# Nanobody edits against a Methanothrix DUF4258 protein

The target was a DUF4258 domain-containing protein from Methanothrix.

Target sequence: MSESPCPFSLQESLFGFKRSPFMPEELIRAMRSLILQGRIAFTDHARIRMFERCIESNAVIDLILKGEIIERYTESTPCPSALILGPIENHACHVVAALCRDRVKIITVYWPDEEEWLDSRKRRCK

Starting nanobody, numbered sequentially: QVQLQESGGGLVQAGGSLRLSCAASGNIFATKKMGWYRQAPGKEREFVAGINRNRELIADSVKGRFTISRDNAKNTVYLQMNSLKPEDTAVYYCAAGKQRTPMNYWGQGTQVTVSS

The predicted pose of the binder on its target:
């Protein structure tokens, strides 16, 4: 429900006629600040997906510290969230993280499917 | 190729215990991670417990009651299930995979039935 169709990949930005309350740089800076203070939590879903994909917590932390936001979900509950792209062991990886008042919550982690993502960055139509 | 053979399922009264075993044969490099999933009738398959490189993960729903261990010499993973409840009734599947692939290998499943 948080992702949009290909024509609406920019729905929260200028093209959707609705001002975004967060620029990507502001959002990632806030996440990084909390992470550097140790204010990070992993949901049960994220922990299971990380186990299944052999992804360690420190790799997720490094990805957020060095990666880039490729989608924003400003209307997500309970906290605004973003899809962050970065490499883990030379493979493109996606992390969905929420910026909550007191911490960053890791919602899920996965290897993007080439059938669903172009260059790991843009959702494919259809 | 990897073959996974589950054993240890059966009927047990609530409060009882069972120990499931999953022996892996074939390409041991395809068993860098192993785990247990379960599926009750009409429900989606869910993760129960897993082990890789000496790290364990236990699902919150069974934490404190189930434990997982691995005997590397036998390529066997064990699920110790204590304090069983009727809601633990399900087919339990062993799964295995390489480090960065999905769980690509699955056993045939073993039935666990917990009577009240």
């Amino acid at each position: 429900m948080s992702e949009s169709p290909c024509p609406f990949s920019l729905q929260e930005s200028l093209f959707g006629f609705k001002r975004s309350p967060f620029m990507p740089e502001e959002l990632i800076r806030a996440m990084r600040s909390l992470i550097l203070q140790g204010r990070i939590a992993f949901t049960d879903h994220a922990r299971i997906r990380m186990f299944e994909r052999c992804i360690e917590s420190n790799a997720v932390i490094d990805l957020i510290l060095k990666g880039e936001i490729i989608e924003r979900y400003t209307e997500s509950t309970p906290c605004p969230s973003a899809l962050i792209l970065g490499p883990i062991e030379n493979h493109a990886c996606h992390v969905v993280a929420a910026l909550c008042r007191d911490r960053v919550k890791i919602i899920t982690v996965y290897w993007p499917d080439e059938e669903e993502w172009l260059d790991s960055r843009k959702r494919r139509c259809k | 190729q990897v073959q996974l053979q589950e054993s240890g399922g059966g009927l047990v009264q609530a409060g009882g215990s069972l120990r499931l075993s999953c022996a892996a044969s074939g390409n041991i490099f395809a068993t860098k991670k192993m785990g247990w999933y379960r599926q009750a009738p009409g429900k989606e398959r869910e993760f129960v417990a897993g082990i890789n490189r000496n790290r364990e993960l236990i699902a919150d729903s069974v934490k404190g009651r189930f434990t997982i261990s691995r005997d590397n010499a036998k390529n066997t993973v064990y699920l110790q299930m204590n304090s069983l409840k009727p809601e633990d009734t399900a087919v339990y599947y062993c799964a295995a995979g390489k480090q960065r692939t999905p769980m690509n290998y699955w056993g045939q499943g073993t039935q666990v039935t917990v009577s009240s």

All structures and changes in binding were computed, not measured.

## Trial 1. Position 33

The edit was K to D at position 33, in CDR1, where the lysine had touched target C54 and hydrogen-bonded to the backbone of target E52. With aspartate in place, predicted affinity was far lower. No reliable pose emerged, possibly because the acid repelled target E52.

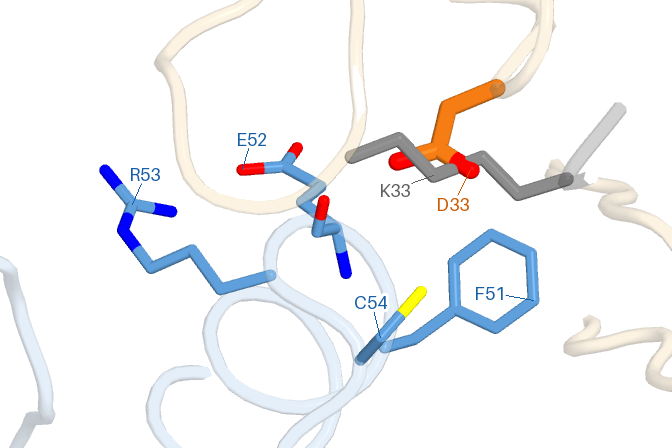
K to D at position 33 near target F51, E52 and C54, with the old side chain gray, the new orange and target residues blue. Dashes in these pictures mark polar contacts in a single prediction; the description keeps to bonds found in a majority of the models.

## Trial 2. Position 97

G to L at position 97 replaced a CDR3 residue that had no stable contact. Computed binding showed little change, and the parent was kept. Leucine lay against target F51 and E52, while binder K33 gained contact with F51 and binder M103 lost it, perhaps an even exchange.

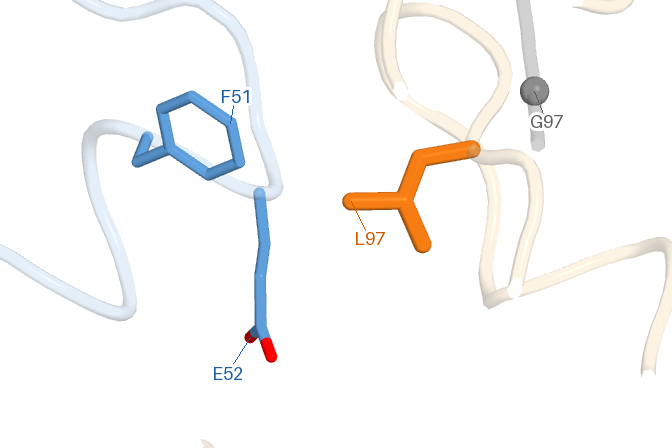
G to L at position 97, with target F51 and E52.

## Trial 3. Position 33

K to Y at position 33 replaced the lysine that touched target E52 and C54. Predicted binding improved, and this design became the parent. Tyrosine packed against target F51 and E52, and the pose shifted. Binder N52 gained a hydrogen bond to the F51 backbone and binder R55 reached F51, while binder F47 left it. The aromatic ring probably suited the surface around F51, although the shift may also have contributed.

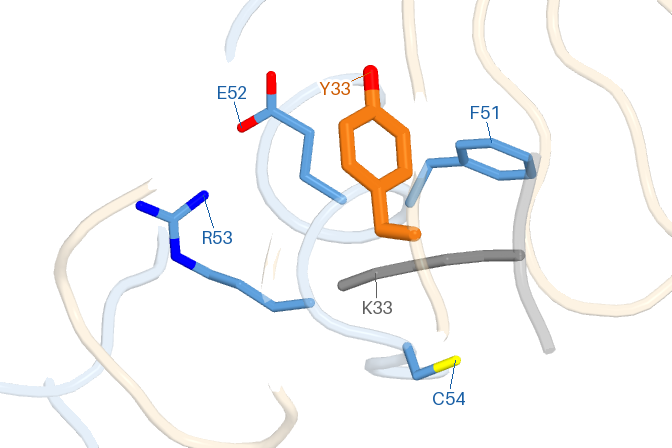
K to Y at position 33, with target F51, E52, R53 and C54.

## Trial 4. Positions 52, 100 and 102

The edits were N to I at position 52 in CDR2, with R to M at position 100 and P to T at position 102 in CDR3. The asparagine had bonded to the target F51 backbone, the arginine had engaged target E89, H91 and W111, and the proline had touched target D113. The modelled interface weakened greatly, and no dependable pose remained. Lost polar bonds may have mattered, but no edit could be singled out.

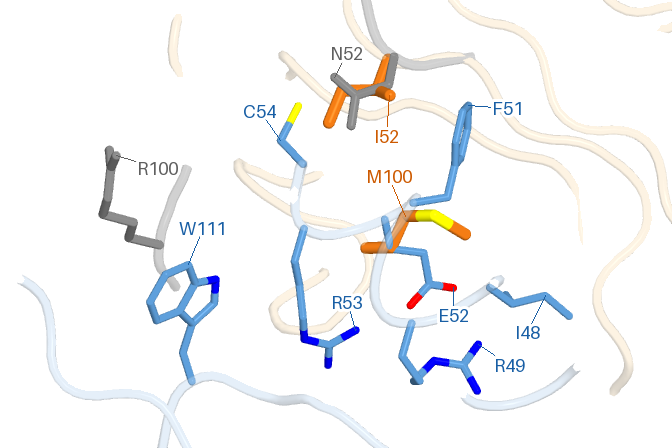
N to I at position 52 and R to M at position 100, overlaid on the parent's pose with target F51, C54 and W111.

## Trial 5. Position 103

M to R at position 103 changed a CDR3 residue with no persistent contact in the parent. Once arginine was present, expected affinity was higher, and the edit was carried forward. It formed salt bridges with target D113 and E116 and a backbone hydrogen bond to target R53. Its long, positive side chain likely complemented the acidic loop.

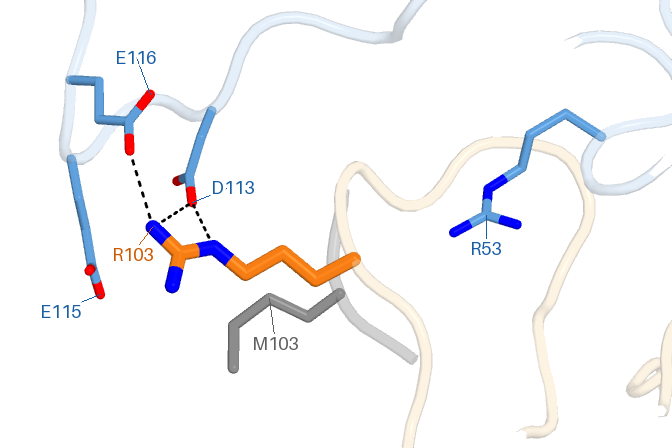
M to R at position 103, with target R53, D113, E115 and E116.

## Trial 6. Position 104

N to Y at position 104, in CDR3, replaced a hydrogen-bonding partner of target E52 and R53. The predicted change in binding was negligible, so the parent stayed. Tyrosine preserved both bonds and added packing against E52, suggesting that either polar side chain could serve.

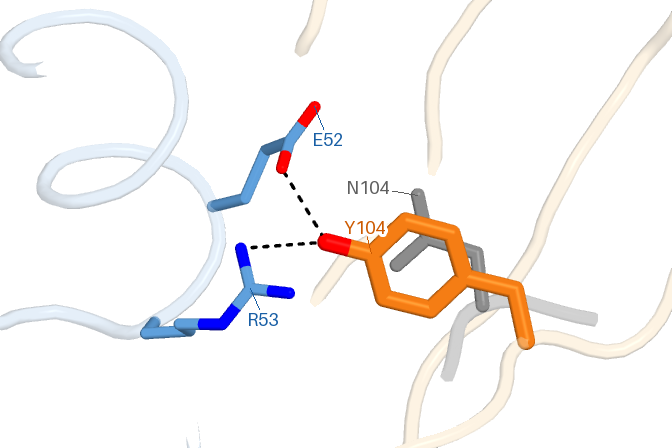
N to Y at position 104, with target E52 and R53.

## Trial 7. Position 100

R to F at position 100 removed an arginine that bonded to target H91 and rested on target W111. Modelled binding was essentially unaffected, and arginine was retained. Phenylalanine packed against target E89, H91 and W111, which may have offset the lost hydrogen bond.

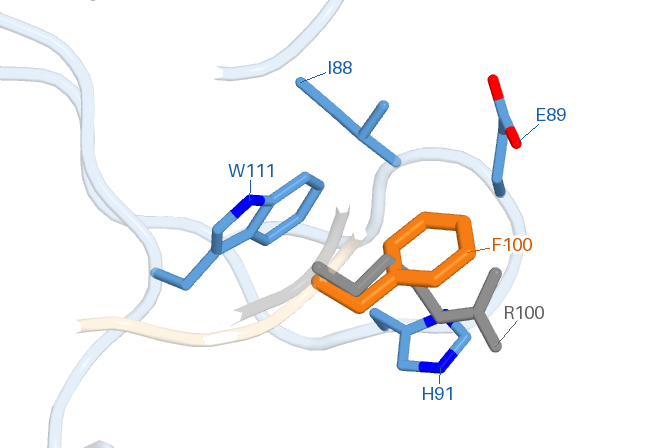
R to F at position 100, with target I88, E89, H91 and W111.

## Trial 8. Positions 33, 103 and 104

This trial combined Y to V at position 33, R to K at position 103 and N to P at position 104. The tyrosine had touched target F51 and E52, the arginine target R53, D113 and E116, and the asparagine target E52 and R53. The prediction was a much weaker interface. The pose moved, and although valine still met F51 and E52, neither lysine nor proline held a stable contact. The missing CDR3 polar bonds were a plausible cause, though not an isolated one.

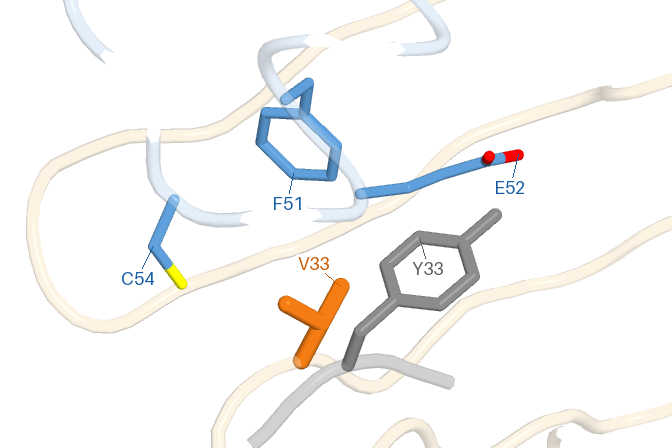
Y to V at position 33, with target F51, E52 and C54.

## Trial 9. Positions 55, 57 and 102

R to F at position 55 and L to M at position 57, both in CDR2, accompanied P to W at position 102. The arginine had paired with target E56 and touched F51, the leucine had covered target I48 and F51, and the proline had met target D113. With these edits, predicted affinity was lower. Methionine and tryptophan kept the old contacts, but phenylalanine only grazed F51 and could not form the salt bridge, which may explain the decline.

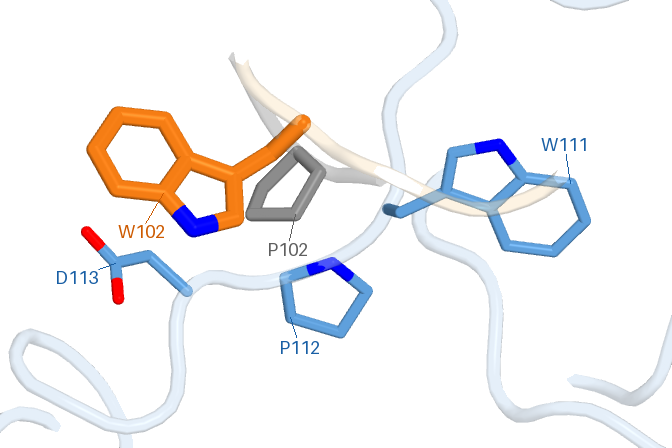
P to W at position 102, with target W111, P112 and D113.

## Trial 10. Positions 100, 101 and 102

CDR3 received R to G at position 100, T to S at position 101 and P to S at position 102. The old residues had contacted target H91 and W111, target R53, and target D113, respectively. Computed binding decreased. Binder S102 hydrogen-bonded to target R53 and the W111 backbone, but binder G100 and S101 only brushed W111. The new bonds apparently did not make up for the lost contacts or for a more flexible loop.

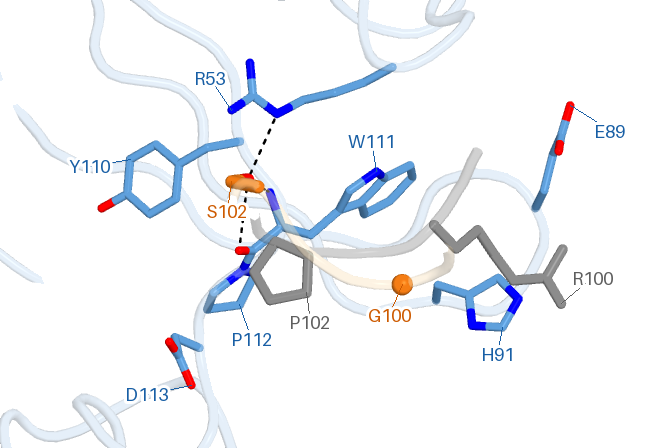
R to G at position 100 and P to S at position 102, with target R53, H91, W111 and D113.

## Trial 11. Position 100

R to T at position 100 shortened the side chain that met target H91 and W111. Predicted binding held about level, and the parent was kept. Threonine scarcely reached either residue, but binder P102 gained packing against W111, possibly in compensation.

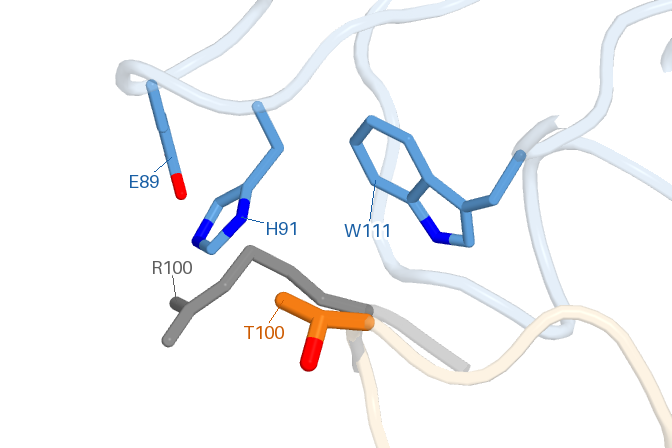
R to T at position 100, with target E89, H91 and W111.

## Trial 12. Positions 97, 99 and 100

The CDR3 edits were G to L at position 97, Q to R at position 99 and R to F at position 100. The glycine had grazed target R53, the glutamine had bonded to target E89 and W111, and the arginine had engaged target H91 and W111. The modelled interface strengthened, and all three edits entered the parent.

Leucine packed against target E52 and R53, the new arginine formed a salt bridge with E89, and phenylalanine lay against E89, H91 and W111. The leucine and phenylalanine had each been neutral in earlier parents, so the gain may have depended on the combination.

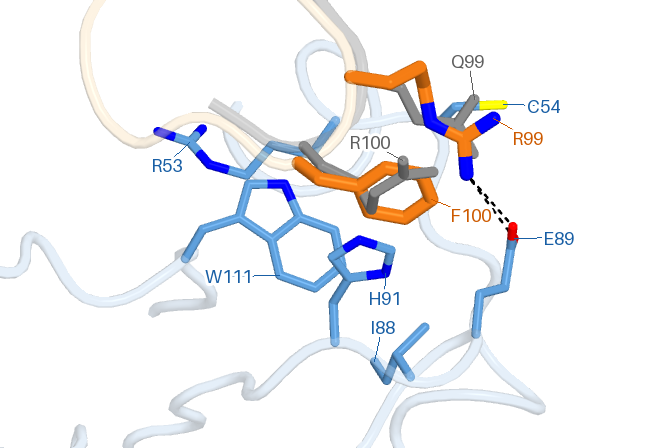
Q to R at position 99 and R to F at position 100, with target E89, H91 and W111.

## Trial 13. Position 99

R to N at position 99 removed the salt-bridge partner of target E89. With asparagine there, expected affinity was about the same, and arginine stayed. Asparagine made no lasting contact, which suggested that the bridge alone did not account for the preceding gain.

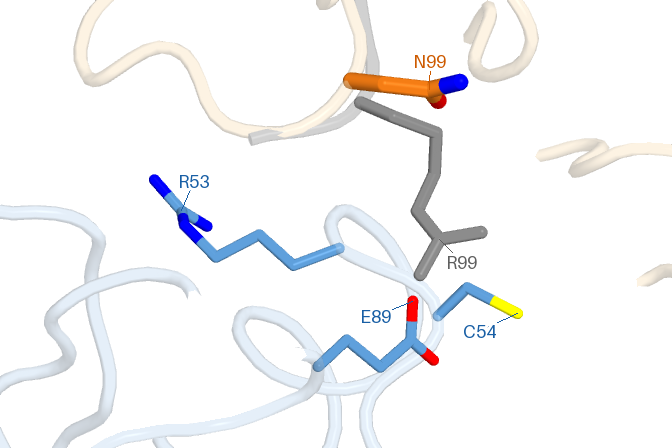
R to N at position 99, with target R53, C54 and E89.

## Trial 14. Positions 50, 57 and 101

The edits were G to V at position 50 in CDR2, L to I at position 57 and T to V at position 101. The glycine had lightly touched target F51, the leucine had covered target I48 and F51, and the threonine had brushed target W111. Computed binding fell sharply, with no credible pose. Side chains branching close to the backbone may have crowded F51, but the edits were not separated.

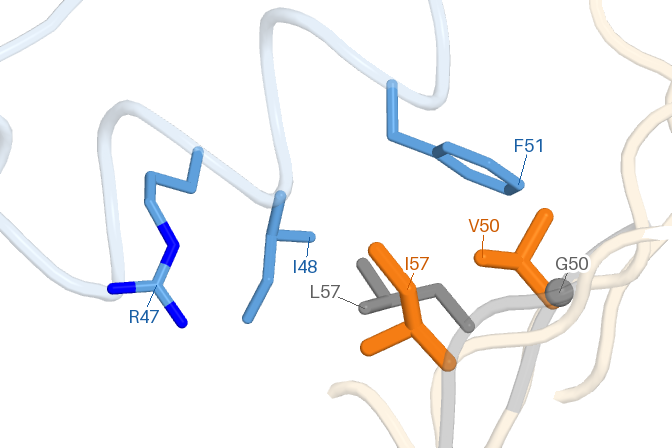
G to V at position 50 and L to I at position 57, with target R47, I48 and F51.

## Trial 15. Position 50

G to R at position 50 changed only the glycine beside target F51. Predicted binding suffered severely, and the nanobody could not be placed reliably. As with valine, the side chain probably intruded on space that F51 needed.

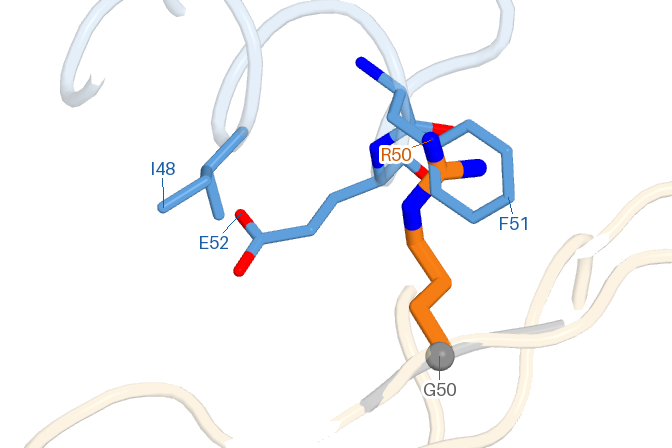
G to R at position 50, overlaid on the parent's pose with target I48, F51 and E52.

## Trial 16. Positions 53, 101 and 102

R to G at position 53, in the binder's CDR2, joined T to S at position 101 and P to S at position 102. The arginine and threonine had only skimmed target C54 and W111, respectively, and the proline had rested on target D113. The modelled interface remained about as strong, and the parent stood. Glycine had no stable contact, binder S101 still skimmed W111, and binder S102 bonded to the W111 backbone, perhaps replacing the proline's contribution.

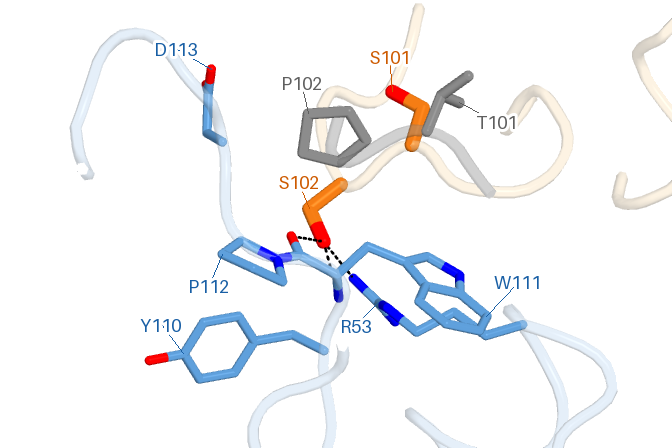
T to S at position 101 and P to S at position 102, with target R53, W111 and D113.

## Trial 17. Position 52

N to R at position 52 replaced the asparagine that packed against target F51 and bonded to its backbone. With arginine in place, predicted affinity was essentially unchanged, and the edit was not retained. Arginine kept both interactions, touched target C54 and formed a salt bridge with target E56. The contacts did not explain the lack of gain.

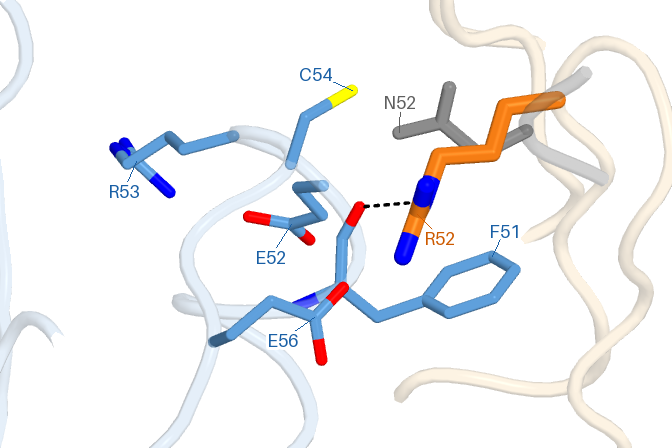
N to R at position 52, with target F51, C54 and E56.

## Final design and target preferences

The best design came from trial 12 and was predicted to bind far better than the start, with a confidently modelled interface. Its new residues were Y33, L97, R99, F100 and R103.

Final sequence: QVQLQESGGGLVQAGGSLRLSCAASGNIFATKYMGWYRQAPGKEREFVAGINRNRELIADSVKGRFTISRDNAKNTVYLQMNSLKPEDTAVYYCAALKRFTPRNYWGQGTQVTVSS

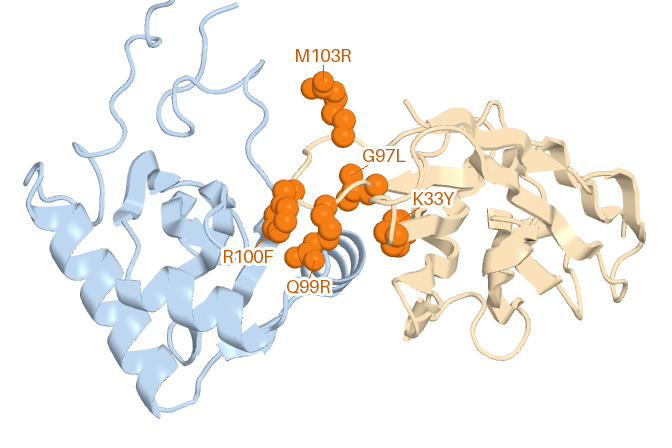
The final complex, with the target pale blue, the binder pale orange and side chains that differ from the start as orange spheres.

The predictions favored aromatic and aliphatic packing on the target helix bearing I48, F51 and E52, supplied by binder Y33, F47, L57 and L97. Around it, binder Y37 hydrogen-bonded to target E52, binder R55 paired with target E56, and positions 52 (N or R) and 104 (N or Y) accepted hydrogen-bonding side chains. The predictions also favored arginine at binder position 103, which in the final design paired with target D113 and E115. Positions 99 and 100 were more tolerant.

They disfavored aspartate at binder position 33 and added bulk at position 50. Combinations that removed polar contacts at position 52, at 55, or at 103 and 104 also fared poorly, as did trimming positions 100 to 102 together to glycine and serines.